# Designing a minibinder against a DUF2383 protein

Methionine is the signature residue of this site, its flexible, greasy side chain recurring across a helical surface bordered by polar and charged groups. The target is a DUF2383 domain-containing protein from a Bacillota bacterium, and the starting design was a 77-residue minibinder.

Target sequence: MDREIEVLNKILKGEYMAIGVYDTLASNLPPGSLREDLASIQKDHERHAQILTDYIRQQGGEPLSSAGMAGSMAEMMSRMKTLVKADEQDIIRQLYDGEDQGLAKAVQYAERDLGPEARSLVEQIFSDEHDHLKSLERLLQKEANKE

Starting binder: MTIEEIIDKFWAVVEPFLKDLGVSDEEMERIRKNFDKQMYKKAEEMKKNGDFTLKSFKKEARRMSFFFVFQVLLDLD

Here is the predicted structure of the unmutated complex.
Amino acid sequence: MDREIEVLNKILKGEYMAIGVYDTLASNLPPGSLREDLASIQKDHERHAQILTDYIRQQGGEPLSSAGMAGSMAEMMSRMKTLVKADEQDIIRQLYDGEDQGLAKAVQYAERDLGPEARSLVEQIFSDEHDHLKSLERLLQKEANKE
Amino acid sequence: MTIEEIIDKFWAVVEPFLKDLGVSDEEMERIRKNFDKQMYKKAEEMKKNGDFTLKSFKKEARRMSFFFVFQVLLDLD
């Protein structure tokens, strides 16, 4: 069993989850700066998924498929909305929590189970995701200051 | 609406998603038990802190449901 490929696919799964969540939540927002800011972060996750997919294939592994993830996530999010209404601050806070949790898990896996080349690749992804946390924190502050 | 009813409604949203992603019936049973345990534990914590209303618990249950989904998917072999 190739532990490196297994770890990379777990990180890739997290990217697919993030893409689905951002796509669903951003599409529910009116056009404007918040929607654009979230779409920019979503694009980063899409780029990360492509980087991981390409690397896994290069190493002779089988990259996890994204098939069905976005649709299943959208269905779950839609049904969740009927149970409790979330305002924009709730949405941003939820995205922050997901990014924070996902990054912490990915760092743990990368420290134990990746060789130097894969680690270097993944550390660039982690740097971007750390910046996502800062962007979301700034957006939370901006929402808290609205009149 | 009771705490139990709130938890059941959120589980009804989470379960089909986990099934679509390949969680087995055996794993689903274990995850449901942990889901319930953590939800009741959170409700007790909120009551102790004076933060509990049905509205606040629903918001917290929503956040916890996403946390559980991420945990399951990131830990799934």
């Amino acid at each position: 069993m190739d532990r490196e490929i297994e770890v990379l696919n777990k990180i890739l799964k997290g990217e697919y989850m993030a893409i689905g969540v951002y796509d669903t939540l951003a599409s529910n927002l009116p056009p404007g700066s918040l929607r654009e800011d979230l779409a920019s972060i979503q694009k980063d996750h899409e780029r990360h998924a492509q980087i991981l997919t390409d690397y896994i294939r290069q190493q002779g592994g089988e990259p996890l498929s994204s098939a069905g993830m976005a649709g299943s996530m959208a269905e779950m999010m839609s049904r969740m909305k009927t149970l409790v209404k979330a305002d924009e601050q709730d949405i941003i806070r939820q995205l922050y929590d997901g990014e924070d949790q996902g990054l912490a898990k990915a760092v743990q896996y990368a420290e134990r189970d990746l060789g130097p080349e894969a680690r270097s690749l993944v550390e660039q992804i982690f740097s971007d995701e750390h910046d996502h946390l800062k962007s979301l924190e700034r957006l939370l502050q901006k929402e808290a200051n609205k009149e | 609406m009771t705490i139990e009813e709130i938890i059941d409604k959120f589980w009804a949203v989470v379960e089909p998603f986990l099934k679509d992603l390949g969680v087995s019936d055996e794993e689903m049973e274990r995850i449901r038990k942990n889901f319930d345990k953590q939800m009741y534990k959170k409700a007790e914590e909120m009551k102790k802190n004076g933060d509990f209303t049905l509205k606040s618990f629903k918001k917290e249950a929503r956040r916890m449901s996403f946390f559980f989904v991420f945990q399951v998917l990131l830990d799934l072999d």

All structures and binding outcomes here were computed, and none was measured. The binder met the target mainly through its first and third helices. Each round mutated the best design so far, called the parent.

## Round 1: F10I and R62L

Together, F10I and R62L lowered predicted affinity. In helix 1, F10 had rested against target M80, L83 and V84, whereas isoleucine reached only M80. In helix 3, leucine kept the contacts of R62 with target M80 and V84 but could not hydrogen-bond to Q94. Either loss may have mattered.

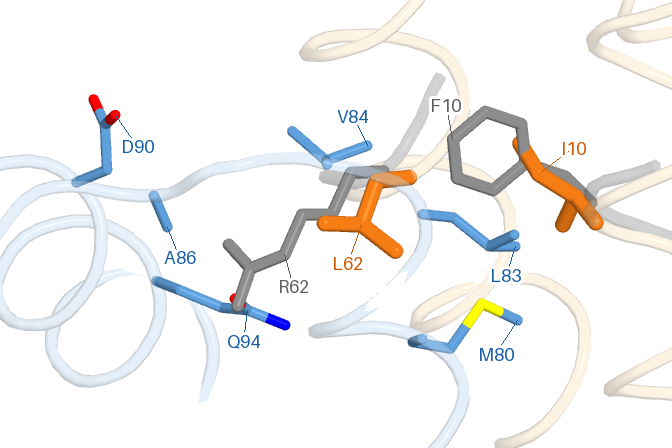
R62L and F10I near target M80, L83, V84 and Q94, with old side chains gray, new ones orange and target residues blue. Each close-up shows one of several predicted models, with close polar atoms joined by dashes; the text follows the consensus of the predictions, so the two can differ.

## Round 2: F17D, D20N, F70V and Q71L

With F17D, D20N, F70V and Q71L, modelled engagement fell below the parent's. F17 had covered target S72, M73 and M76; aspartate kept M76 and paired with R79, but sat near the like charge of E75. N20 lost the hydrogen bond to target S72, V70 lost G98, and L71 traded a hydrogen bond to Q101 for nonpolar contact with K105. No single culprit could be identified.

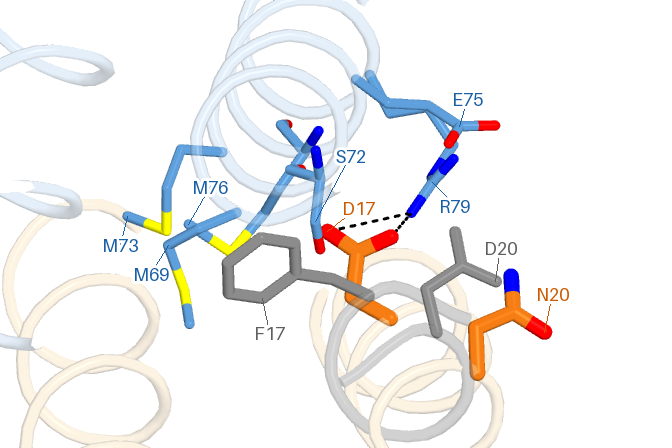
F17D and D20N beside target S72, M73, E75, M76 and R79.

## Round 3: F17L and L21F

The F17L, L21F variant looked like a worse binder in the predictions. The pose shifted: position 17 moved from target S72, M73 and M76 to R79 and M80, and position 21 from M69 to M76. Binder F10 lost target M80 and V84, suggesting that these hydrophobic side chains were not interchangeable along helix 1.

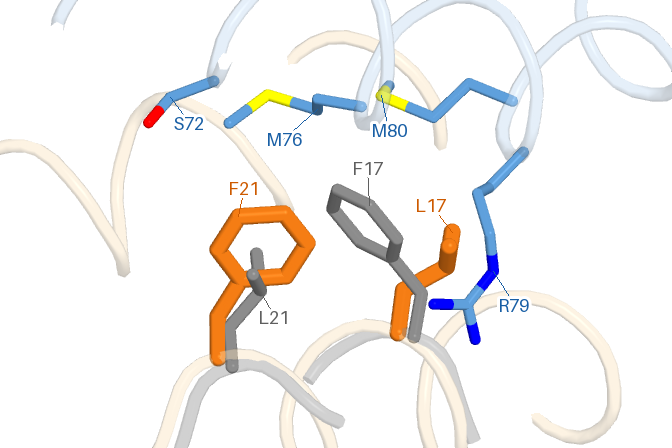
F17L and L21F near target S72, M76, R79 and M80, with the old binder laid onto the new pose.

## Round 4: L74W

Built from the parent, L74W was predicted to be the stronger binder. Near the end of helix 3, leucine had touched target K105 and made a backbone hydrogen bond to Y109. Tryptophan kept both and also lay against target K10, G14, M17, G102 and the Y109 residue itself. Glycines leave room on a helix surface, which the broad indole probably filled. This became the parent.

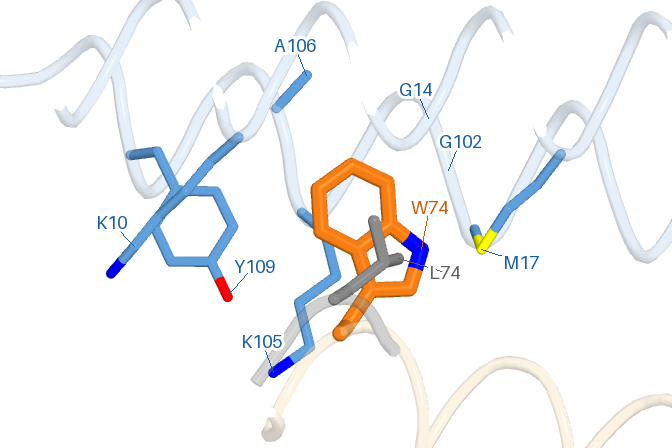
L74W among target K10, G14, M17, G102, K105 and Y109.

## Round 5: R62Q

Against the new parent, R62Q ranked lower for predicted binding. Glutamine preserved the contacts with target M80, V84 and Q94 and added a hydrogen bond to the M80 backbone, but fell short of A86. Binder F10 and K58 also lost target V84, so that edge of the interface may have loosened.

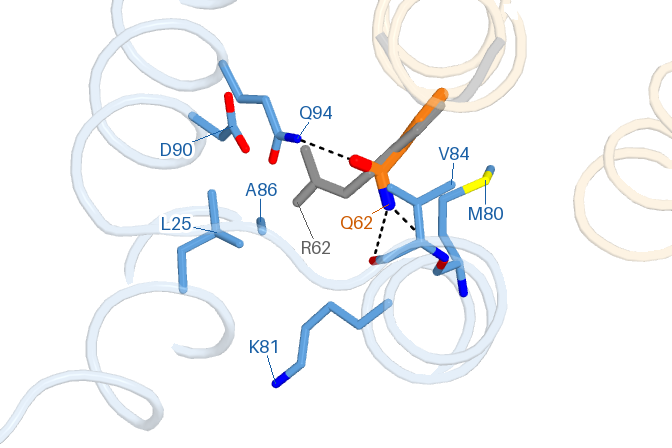
R62Q beside target M80, V84, A86 and Q94.

## Round 6: A12F, P16N, F70M and W74Y

Combining A12F, P16N, F70M and W74Y reduced computed affinity. Positions 12 and 16 had little contact before or after. M70 kept target M17 and reached Q101 but gave up V21, M73 and G98, while Y74 no longer reached K10 or G14. The smaller ring at 74 was a plausible cause, though it was not tested alone.

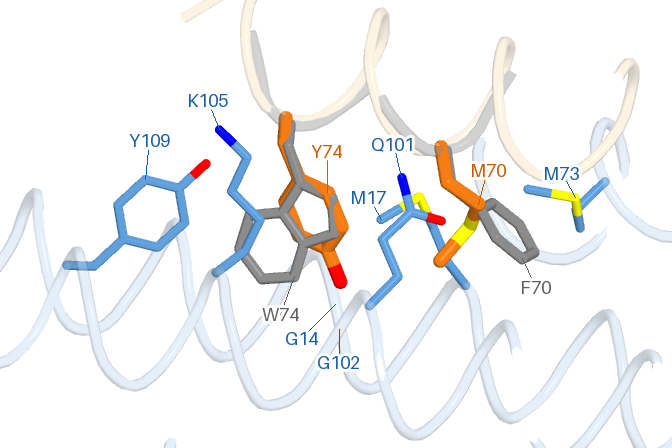
W74Y and F70M near target G14, M17, M73, Q101 and Y109.

## Round 7: F10N

F10N left predicted engagement far below the parent's. The phenylalanine had covered target M80, L83 and V84, while asparagine only grazed L83, and neighboring binder K9 lost L83. This single mutation argued strongly that the patch favored a large hydrophobic partner.

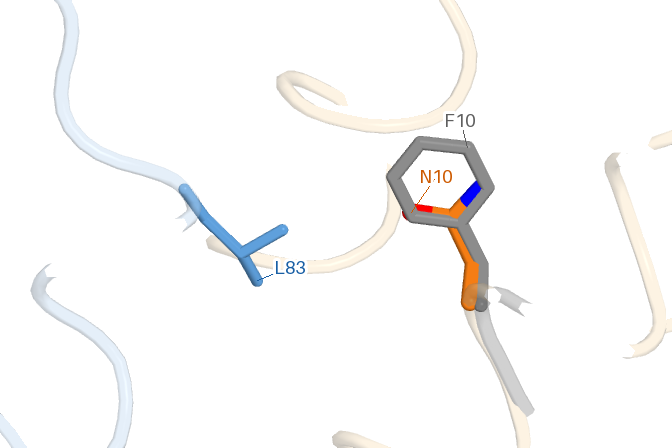
F10N beside target L83, with the old binder laid onto the new pose.

## Round 8: D77V

D77V looked neither better nor worse than the parent in the modelling. The terminal aspartate had formed a salt bridge with target K10, whereas valine merely brushed E6, K10 and K13. An ion pair at a chain end, probably well solvated, seemed to contribute little. The parent was retained.

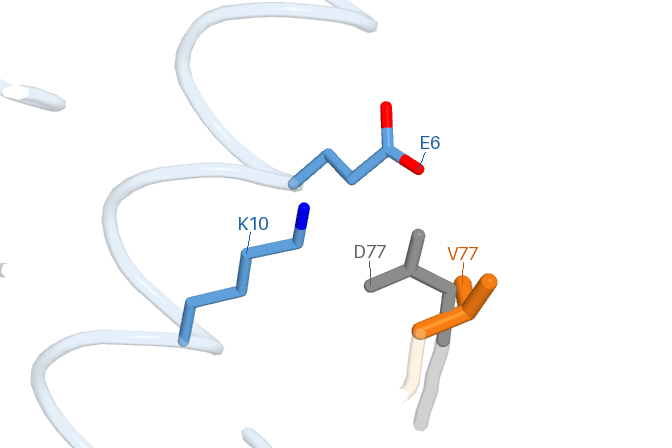
D77V near target E6 and K10.

## Round 9: F17I and F70N

The F17I, F70N variant was predicted to bind about as well as its parent. I17 kept target M76 and exchanged S72 and M73 for E75. N70 made only glancing contacts where phenylalanine had met target M17, V21, M73 and G98. Binder F66 picked up M73, perhaps compensating, but the contacts did not really explain this tolerance. Neither mutation was kept.

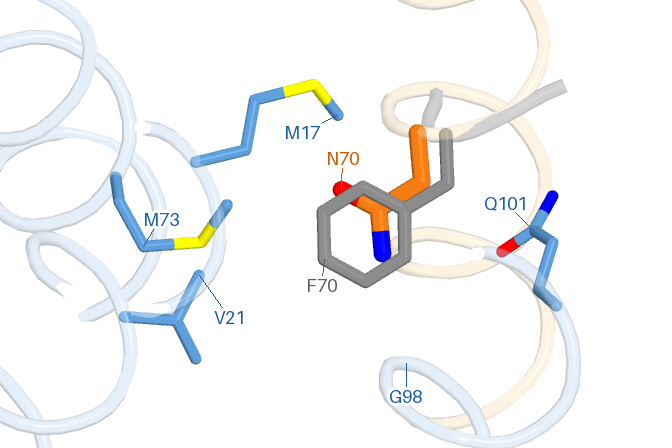
F70N near target M17, V21, M73, G98 and Q101.

## Round 10: S65V and V69W

S65V with V69W ranked far below the parent for computed binding. V65 made firmer contact with target M80, and W69 extended from M76 to M17 and M73. However, binder V13 lost target M80, F17 lost M73 and F66 lost M76. The added bulk in helix 3 probably displaced neighbors that had fitted well.

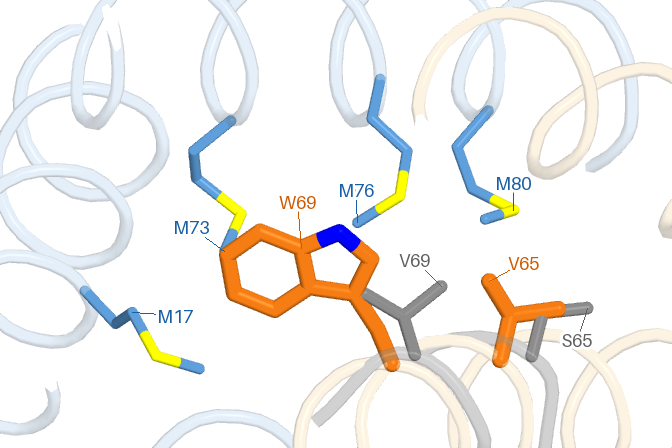
V69W and S65V against target M17, M73, M76 and M80.

## Round 11: F70W and Q71Y

F70W and Q71Y together weakened predicted binding. W70 kept target M17 and reached G14 but left V21, M73 and G98; Y71, like the glutamine, hardly met Q101. Backbone hydrogen bonds from binder F67 to target Q101 and from L73 to K13 disappeared, suggesting that the larger rings reseated helix 3.

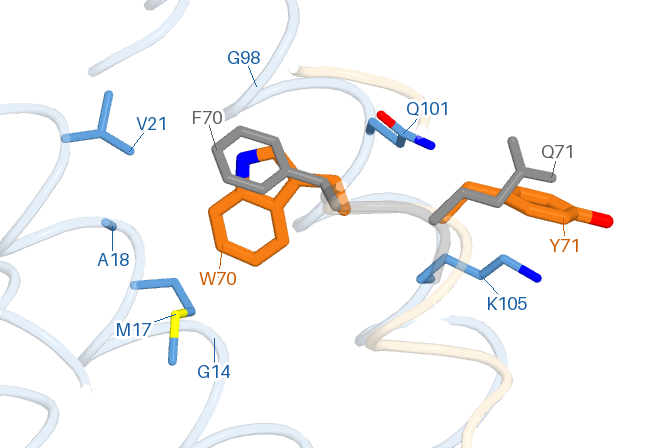
F70W and Q71Y near target G14, M17, V21, G98 and Q101.

## Round 12: F67L and Q71S

With F67L and Q71S, modelled engagement improved on the parent's. Leucine retained the contact and backbone hydrogen bond with target Q101 and added D97, while position 71 stayed marginal. Binder F17 gained target M17 and M69, and A12 made a backbone hydrogen bond to R79. Smaller side chains may have let the binder settle better, though the credit could not be divided. Both were carried forward.

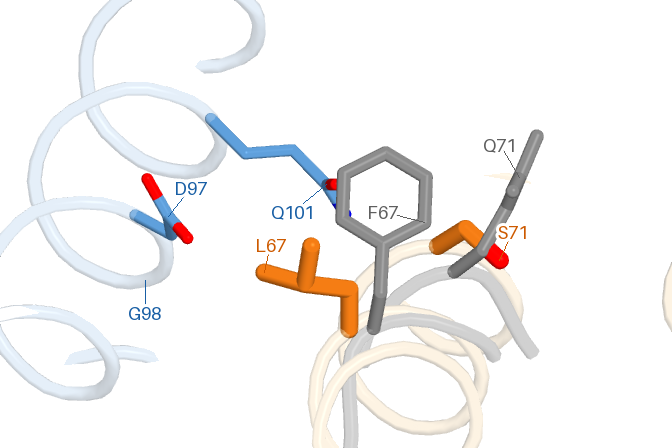
F67L and Q71S beside target D97, G98 and Q101.

## Round 13: D20K and L21E

The D20K, L21E variant looked like a far worse binder in the predictions. Lysine lost the hydrogen bond that D20 had made to target S72. Glutamate still met target M69 but lost the side-chain contact and backbone hydrogen bond with K13. A charge against methionine was probably unfavorable, though the lost bonds may also have counted.

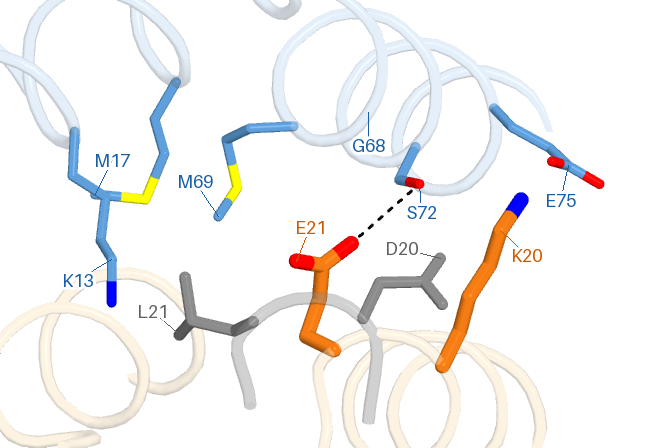
L21E and D20K near target K13, M69, S72 and E75.

## Round 14: K59R, R63D, D75T and L76R

The variant carrying K59R, R63D, D75T and L76R was predicted to be much the weaker binder. R59 preserved the salt bridge to target D90, but D63 broke the one to D97. Position 75 had no steady contact either way, and R76 lost a backbone hydrogen bond to target K10. Reversing the charge opposite an acidic surface was the likeliest problem, although it was not isolated.

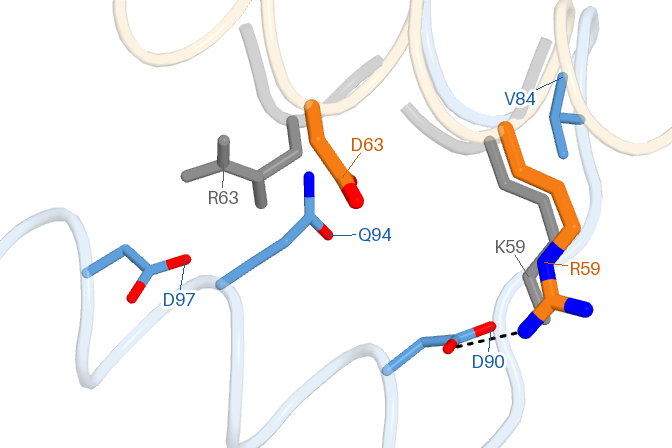
K59R and R63D facing target D90, Q94 and D97.

## Round 15: K19R and R62Q

K19R with R62Q ranked below the parent for predicted binding. Position 19 stayed off the target. Q62 hydrogen-bonded to target Q94 and the M80 and V84 backbones, but lost arginine's nonpolar contact with the latter two, perhaps a poor trade. Binder F17 also lost target M17 and M69, and D20 its bond to S72.

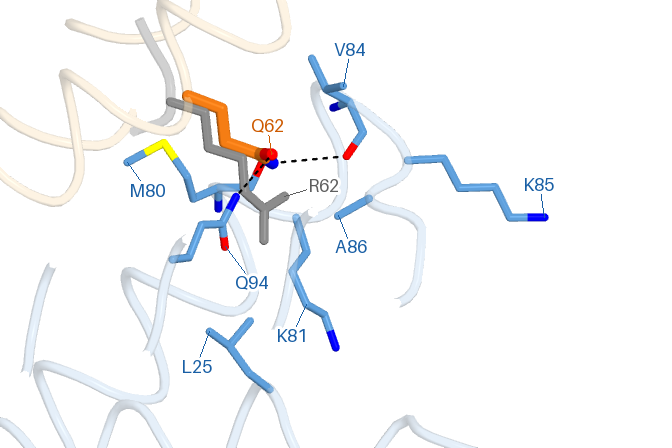
R62Q near target M80, V84 and Q94.

## Round 16: R30E, D51E, K55F and R62Q

As a set, R30E, D51E, K55F and R62Q raised predicted affinity. Positions 30, 51 and 55, in helix 2, a loop and helix 3, made no steady target contact before or after. Q62 lay against target M80 and V84 without arginine's hydrogen bonds, and binder F66 gained target M73. The contacts did not explain the gain. Since R62Q had fared worse in earlier rounds, the other mutations may have helped through the binder's fold. All four were kept.

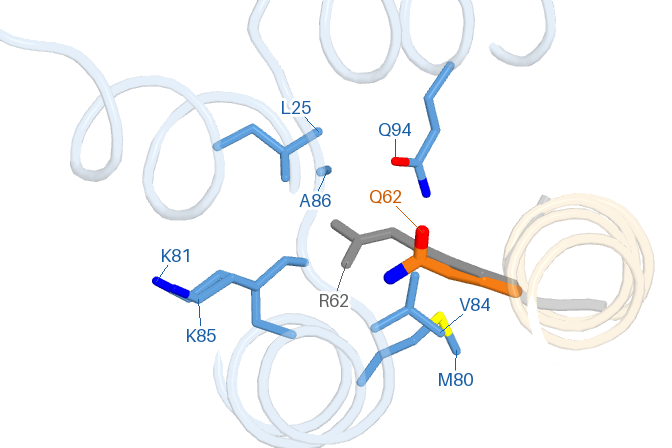
R62Q alongside target M80, V84 and Q94.

## Round 17: A12G, K58P, L67E and V69A

Modelled engagement dropped with A12G, K58P, L67E and V69A. G12 lost the backbone hydrogen bond to target R79, and E67 put a negative charge near D97, where leucine had rested. A69 still touched target M76, and position 58 remained peripheral. Glycine and proline also tend to destabilize helices, so several causes were possible.

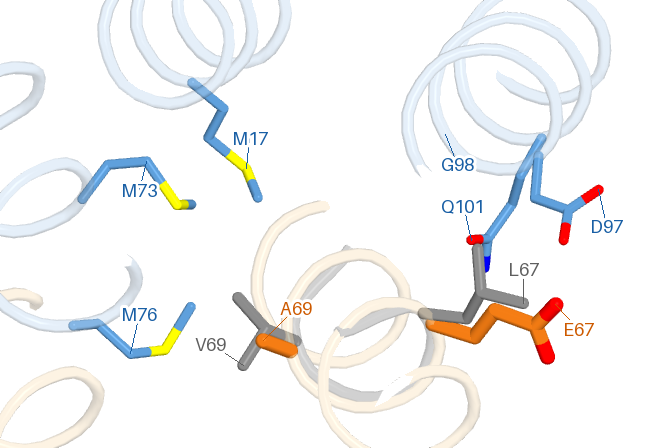
L67E and V69A near target M76, D97 and Q101.

## Round 18: V13D and L21Q

V13D with L21Q looked far worse than the parent in the predictions. Valine had nestled among target M76, R79 and M80; aspartate gained a salt bridge to R79 but lost M76. Q21 let go of target K13 and only skimmed M69. The new ion pair apparently could not repay the cost of polar groups against the methionines.

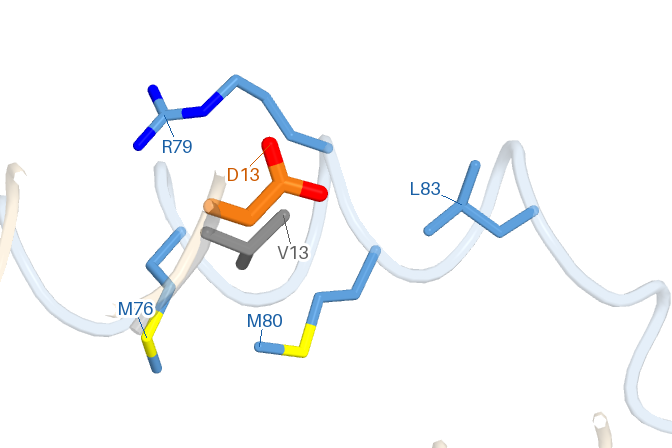
V13D among target M76, R79, M80 and L83.

## What this target wants

The best design came from round 16 and carried R30E, D51E, K55F, R62Q, F67L, Q71S and L74W. Its predicted binding was far better than the start's, and its interface was modelled with confidence.

Final binder: MTIEEIIDKFWAVVEPFLKDLGVSDEEMEEIRKNFDKQMYKKAEEMKKNGEFTLFSFKKEAQRMSFLFVFSVLWDLD

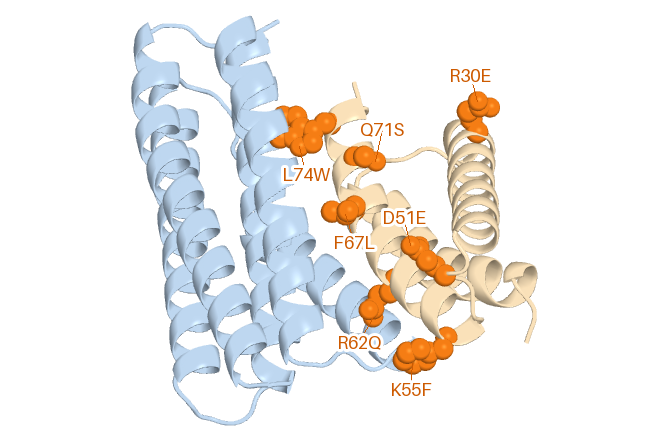
The whole final complex, with the target pale blue, the binder pale orange and side chains that differ from the start as orange spheres.

The predictions favored a hydrophobic face on helix 1, with F10 against target M80 and L83, V13 against M76 and M80, and L21 against M69. On helix 3 they favored tryptophan at 74, near target K10, K105 and Y109, and the smaller pair L67 and S71 by Q101. The evidence was cleanest for F10 and W74, both tested by single mutations. Binder F66 and V69 stayed against the methionines, while K59 and R63 paired with target D90 and D97, and D20 hydrogen-bonded to S72. Positions 17 and 70 tolerated one joint replacement, position 62 depended on context, and the terminal salt bridge was dispensable.

The predictions disfavored asparagine at binder position 10 and, in combined mutations, polar residues at 13 and 21, acids at 63 and 67 facing target D97, and extra bulk at 65 and 69 or at 70 and 71.